Biochemist: This site on N-acetylmuramoyl-L-alanine amidase, from a candidate division TA06 bacterium, is mostly loops, mixing aromatic rings with flexible charged side chains. How does a nanobody grip such a varied surface?

The target sequence is: MKTKWIKSPNCDERECECISMIVIHYTALSLSETIKRFKDKNSEASAHYIIDRDGSITQMVKDEKKAWHAGESEFEGKSHVNGFSIGIELVNWGPLRKKGGRFYTWKNDWSEPYDGETPVISKDGCWQPFSEEQYESLVQLMKTLLRRYPSITRERIKGHCDLCVPRGRKIDPGDAFDWGKVLGAVFT

The starting nanobody is: QVQLQESGGGLVQAGGSLRLSCAASGRTFSLVYMGWFRQAPGKEREFVATVNWIVGVPVYADFVKGRFTLSRDNAKNMVYLQMNSLKPEDTAVYYCGAAPAELDPIRPRHYDYWGQGTQVTVSS

Predicted structure:
Amino acid sequence: MKTKWIKSPNCDERECECISMIVIHYTALSLSETIKRFKDKNSEASAHYIIDRDGSITQMVKDEKKAWHAGESEFEGKSHVNGFSIGIELVNWGPLRKKGGRFYTWKNDWSEPYDGETPVISKDGCWQPFSEEQYESLVQLMKTLLRRYPSITRERIKGHCDLCVPRGRKIDPGDAFDWGKVLGAVFT
Amino acid sequence: QVQLQESGGGLVQAGGSLRLSCAASGRTFSLVYMGWFRQAPGKEREFVATVNWIVGVPVYADFVKGRFTLSRDNAKNMVYLQMNSLKPEDTAVYYCGAAPAELDPIRPRHYDYWGQGTQVTVSS
């Protein structure tokens, strides 16, 4: 598994040395926009890994350092999930707007309809699907991380939406993310 | 360019109710979040409630959950904050904010557009 390294300044030391969670995000941005945001110290945001639509992986924070991806967060009574987690960002627009039989990203101009893959429709909205290349790379990365950090169990692999405080503050990775596919492949 | 106009503030006794409204105009289709913040004198602007404009999921600060209900009318580009069981501690200027980017929606600095504010005063 090959990764590109591009350092983010938005990191610091972990209080807890034990890495025990993986948190899945979508970027709502292109790869280049995400890298630009995570290199900008004023954004106060970063993640350990970004997985682009073609499956390419960019690492921006070393595993041993705290990335700033989860914000206000809590798992099983423990706050500050950044401190004990790996943040993985999948390049994906997240939810899509629907107007006149067309779909649009949040960055749309109505002259620029979404021209990607057929959206996934759920009760909560319309969503850009994740690519097969993204799922393949994510599974490989997660298998590597589980070997390195055996405290990461199936129950400690979560979406940002599952951890954010208050609940609802973040909705990623959204209804297009196929948890069964990923967890099934990782734990076989 | 988005313009926001709040209304519905006023004086109310403790235990009472108010309904705040915010009307958005301009390039409103570009908004990702629209919601409410409040500021008491000498304090920082704090998050109250917001809604993801695309999926319609509201989120509330812990201190107002259960007392306040945020709703929206997409056709009119409006958000509403129904405030019940008001306490003197709720006294503040309430600002409508709108965010055109997919950033953490509880942080005031992530909102590019603000109304002028509406005063809510809760007397004991």

Structural biologist: All structures and outcomes here are computed, with no experimental confirmation. Numbering runs sequentially along each chain, without an antibody scheme. Each candidate edits the nanobody and is compared with the parent sequence, the best design so far.

Biochemist: Does I54N, in CDR2, improve or worsen predicted binding?

Structural biologist: It worsens it greatly. Isoleucine rests against target P95, R97 and W106. Asparagine loses W106, and hydrogen bonds gained to target R97 and, from binder E102, to target Y26 apparently cannot replace that nonpolar surface.

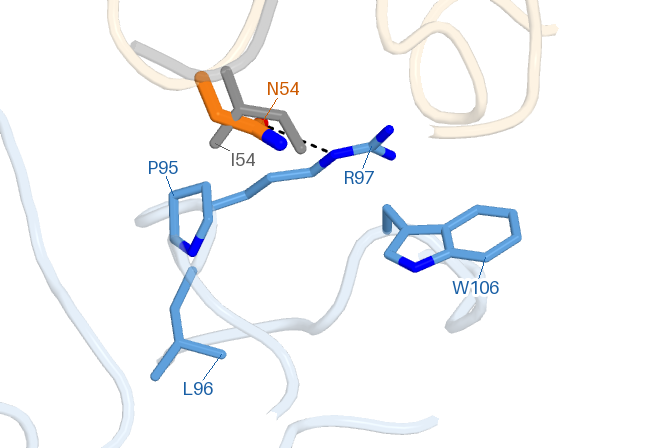
I54N beside target P95, R97 and W106, with the old side chain gray, the new one orange and target residues blue. Here and below, any dashes link polar atoms that lie close in one sampled model; the text counts only contacts that most of the models share.

Biochemist: Can L31K, in CDR1, be regarded as beneficial?

Structural biologist: No, it is predicted to be highly detrimental. L31 hydrogen-bonds through its backbone to target R97. With lysine, the binder cannot be placed reliably, so repulsion from that arginine is only a guess.

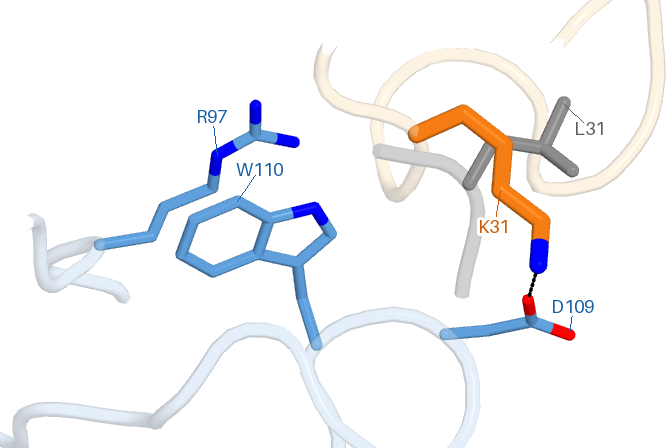
L31K with target R97, D109 and W110.

Biochemist: Does E102Y, in CDR3, undermine what the parent sequence does well?

Structural biologist: No, it improves predicted binding and is carried forward. Glutamate touches target A28 and W106. Tyrosine keeps W106, reaches target L29 and R37, and makes a backbone hydrogen bond to R37. A broad ring probably suits these largely nonpolar contacts better than a carboxylate.

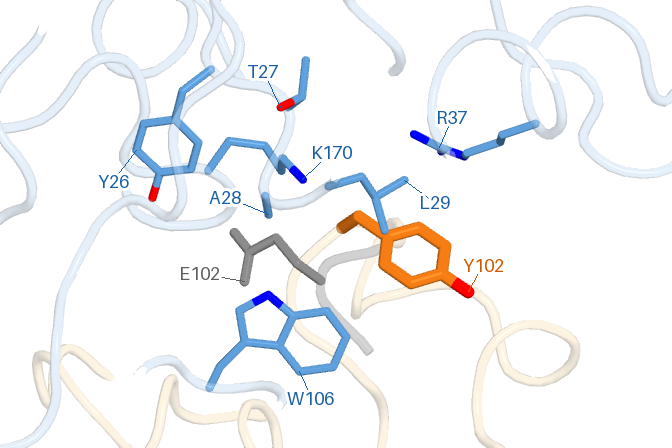
E102Y among target A28, L29, R37 and W106.

Biochemist: I'm tempted to drop L103Y, next door. Would I miss a better binder?

Structural biologist: No, predicted binding is about the same, so leucine stays. It only grazes target R37 and K170, while tyrosine lies against R37, to no evident advantage.

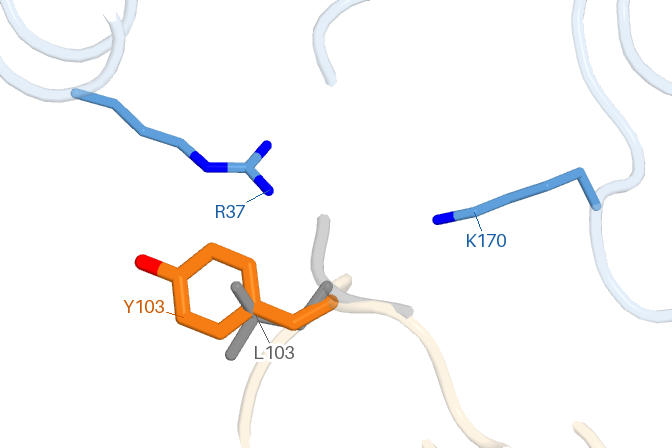
L103Y near target R37 and K170.

Biochemist: Is Y102P expected to strengthen or weaken binding?

Structural biologist: Weaken it, severely. The contacts with target L29, R37 and W106 vanish, along with the hydrogen bond, and proline merely brushes target K170. It lacks tyrosine's reach and may also distort the loop.

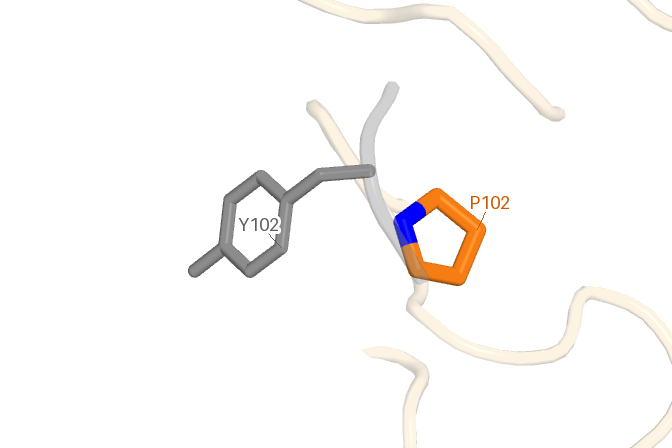
Y102P, with the old binder laid onto the new pose and no target residue close enough to draw.

Biochemist: Would you call I54V beneficial?

Structural biologist: No, it is detrimental in the prediction. Both side chains touch target P95 and R97, though binder F29 loses target D109. Considering asparagine too, I infer that this position needs isoleucine's full nonpolar bulk.

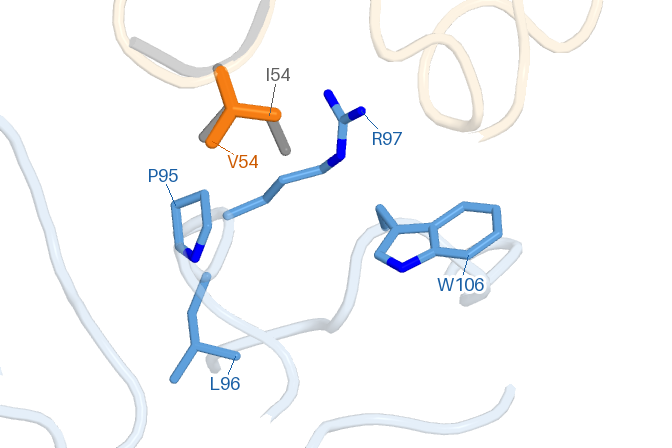
I54V beside target P95, L96, R97 and W106.

Biochemist: Does A101P, in CDR3, erode the parent sequence's hold?

Structural biologist: No, it strengthens the modelled hold and is kept. Proline retains alanine's contact with target W106 and adds target A28 and a backbone hydrogen bond to target K170. Binder Y33 also gains a hydrogen bond to the target R169 backbone. Proline may fix the loop in a fitting shape.

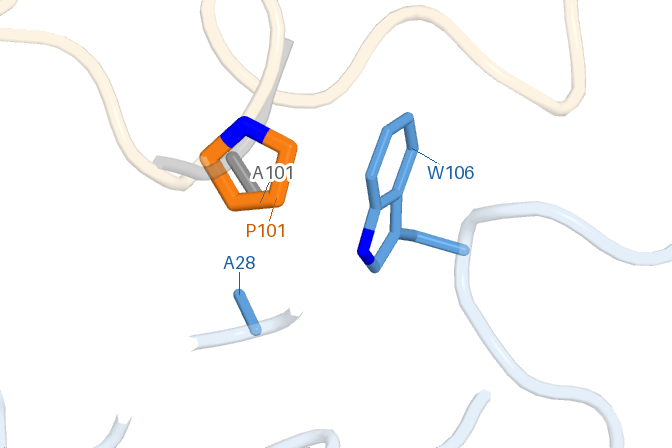
A101P with target A28 and W106.

Biochemist: If I skip F29Y, in CDR1, do I lose a better binder?

Structural biologist: No, computed binding is much the same, and the edit is left out. Tyrosine keeps the backbone hydrogen bond to target R97 and contacts with target N108 and D109, but trades packing against R97 and K107 for W110. Its hydroxyl finds no apparent partner.

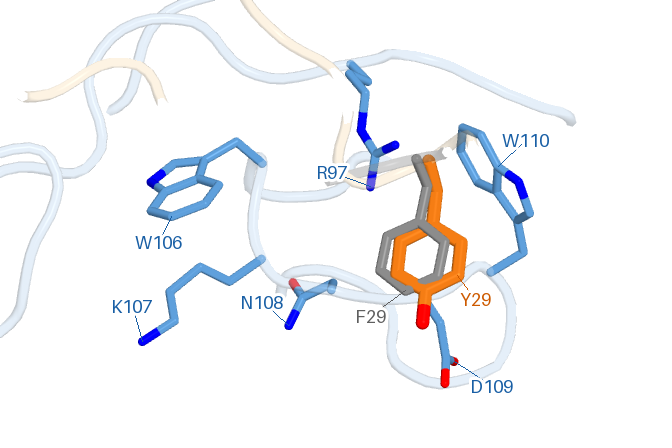
F29Y beside target R97 and K107 through W110.

Biochemist: Do Y102L and L103V together help or hurt?

Structural biologist: They hurt predicted binding badly. L102 keeps target L29 and gains F38, but stops packing against R37 and W106. Both positions retain their backbone hydrogen bonds, while binder F29 and Y33 lose theirs. I suspect the missing ring, but neither edit is isolated.

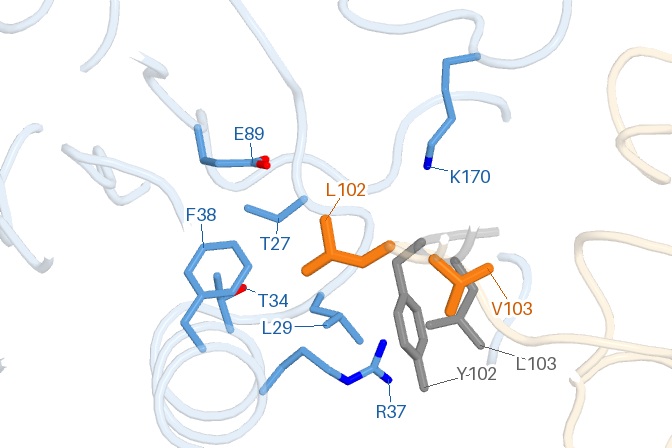
Y102L and L103V with target L29, R37, F38 and K170.

Biochemist: Is F29M combined with D104R, in CDR3, beneficial?

Structural biologist: No, the pair is predicted to be very harmful. Methionine still lies along target N108 and D109, adding target Y104 and W110. Arginine forfeits aspartate's salt bridge to target R169 and hardly meets the target. Like charges may repel, although the two edits' effects cannot be separated.

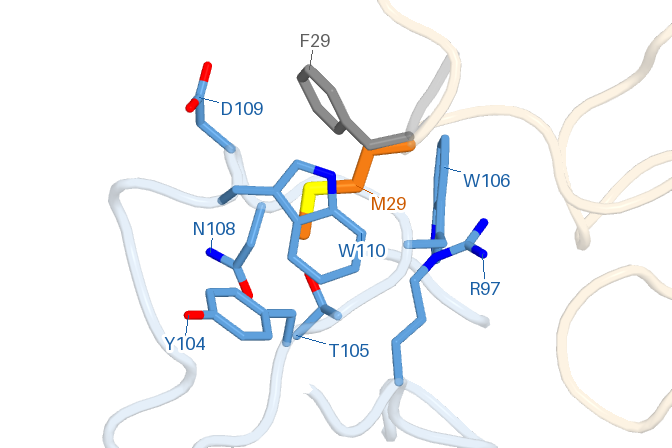
F29M, one of the two edits, with target R97, Y104, N108, D109 and W110.

Biochemist: Does F29L with N52H, in CDR2, undermine the parent sequence?

Structural biologist: No, predicted binding improves, and both are carried forward. Leucine gives up the backbone hydrogen bond to target R97 and the K107 contact, but gains target Y104 and W110. Histidine sits against target I171, which asparagine only skims. Binder R27 now hydrogen-bonds to the backbone of target W106, K107 and N108. Both loops may fit more closely, but neither edit can claim the credit alone.

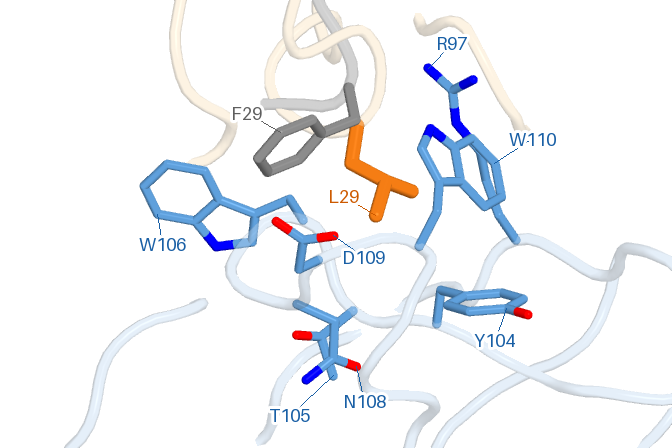
F29L, one of the two edits, with target R97, Y104, N108, D109 and W110.

Biochemist: Suppose I drop D104I. Am I missing a better binder?

Structural biologist: No, predicted binding falls steeply. Isoleucine still touches target R169 but cannot form the salt bridge. Since this edit stands alone, it suggests that the negative charge matters, consistent with the candidate containing D104R.

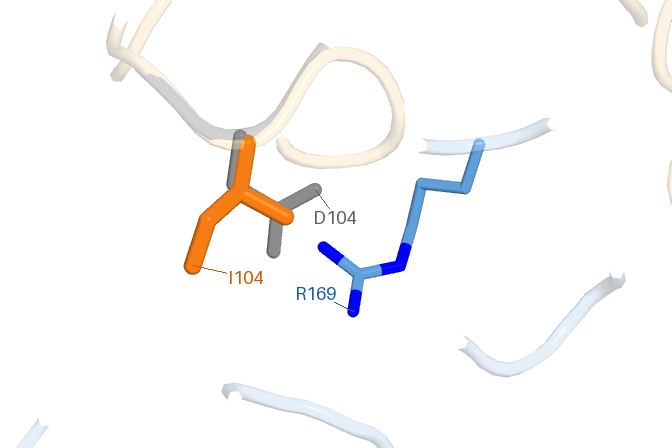
D104I beside target R169.

Biochemist: Does I106V, in CDR3, improve or worsen binding?

Structural biologist: Neither; the prediction looks neutral, so isoleucine stays. Both lean on target R169, and a new contact between binder V55 and target D124 brings no clear gain.

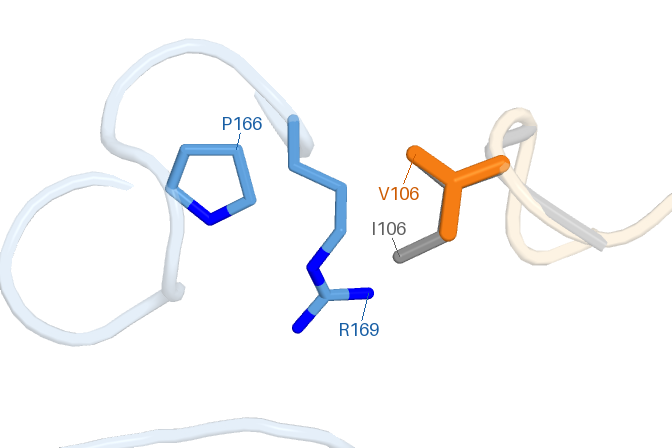
I106V near target P166 and R169.

Biochemist: Can H52Y be counted as beneficial?

Structural biologist: No, it is predicted to be inconsequential, and histidine remains. Tyrosine keeps target I171 and adds P95, so either ring seems adequate.

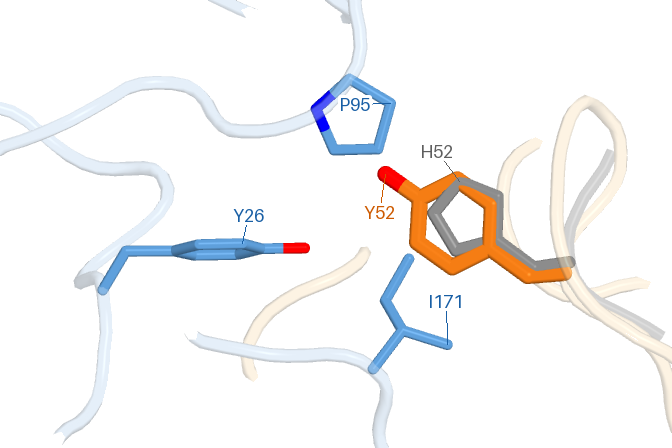
H52Y with target Y26, P95 and I171.

Biochemist: Does Y33R, in CDR1, together with P101D undermine the parent sequence?

Structural biologist: Yes, modelled binding declines. Arginine keeps the hydrogen bond to the target R169 backbone and adds one to G168. Aspartate hydrogen-bonds to target Y26 but abandons A28 and W106, and binder L103 loses its backbone bond to target K170. Losing proline's packing and rigidity may outweigh the new bonds, though either edit could be responsible.

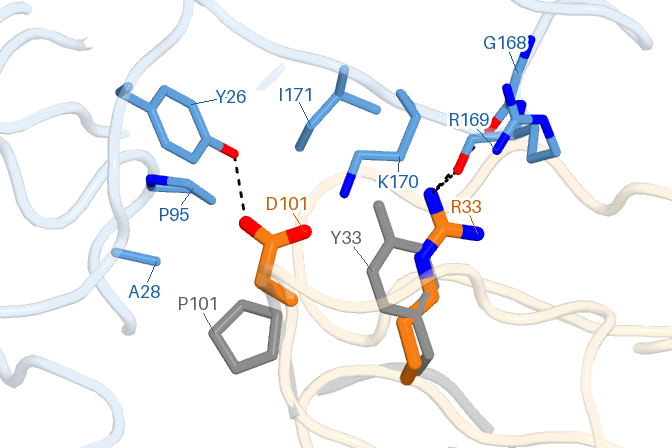
Y33R and P101D with target Y26, A28, G168, R169 and K170.

Biochemist: Would leaving out I106L cost me a better binder?

Structural biologist: No, expected binding is about equal, so isoleucine stays. Leucine keeps target R169 and adds P166. As with valine, the exact aliphatic shape seems unimportant.

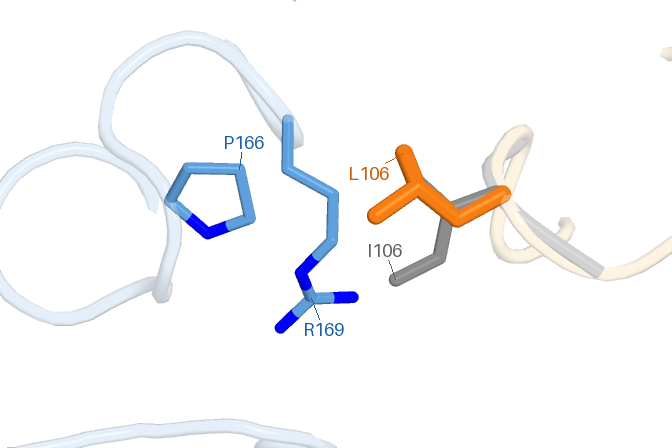
I106L near target P166 and R169.

Biochemist: Which design comes out best overall?

Structural biologist: The one carrying F29L, N52H, A101P and E102Y. It is predicted to bind far better than the start, with a confidently modelled interface.

Its sequence is: QVQLQESGGGLVQAGGSLRLSCAASGRTLSLVYMGWFRQAPGKEREFVATVHWIVGVPVYADFVKGRFTLSRDNAKNMVYLQMNSLKPEDTAVYYCGAAPPYLDPIRPRHYDYWGQGTQVTVSS

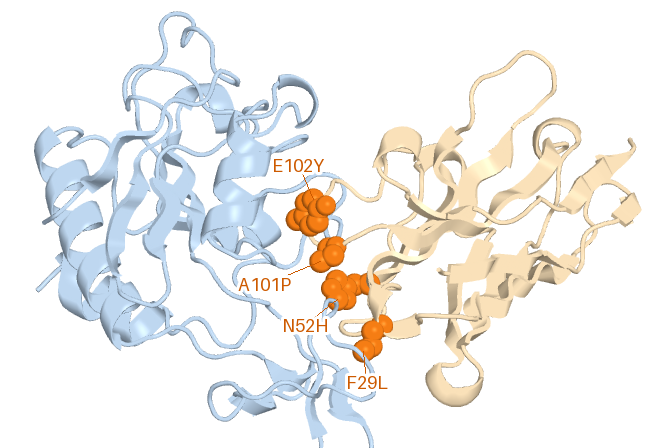
The final complex, with the target pale blue, the binder pale orange and side chains that differ from the start as orange spheres.

Biochemist: So what does this target want from a binder?

Structural biologist: In CDR3, the predictions favor proline at 101 against target A28 and W106, tyrosine at 102 spanning target L29, R37 and W106, and aspartate at 104 pairing with target R169. In CDR2 they favor isoleucine at 54 against target P95 and R97. Leucine at 29, beside target Y104 and W110, is favored together with histidine at 52 against target I171, where tyrosine also serves. Binder positions 103 and 106 tolerate some variation.

They disfavor lysine at 31, a smaller or polar residue at 54, proline at 102 and loss of the acid at 104. Extra hydrogen bonds do not appear to pay when they cost nonpolar packing.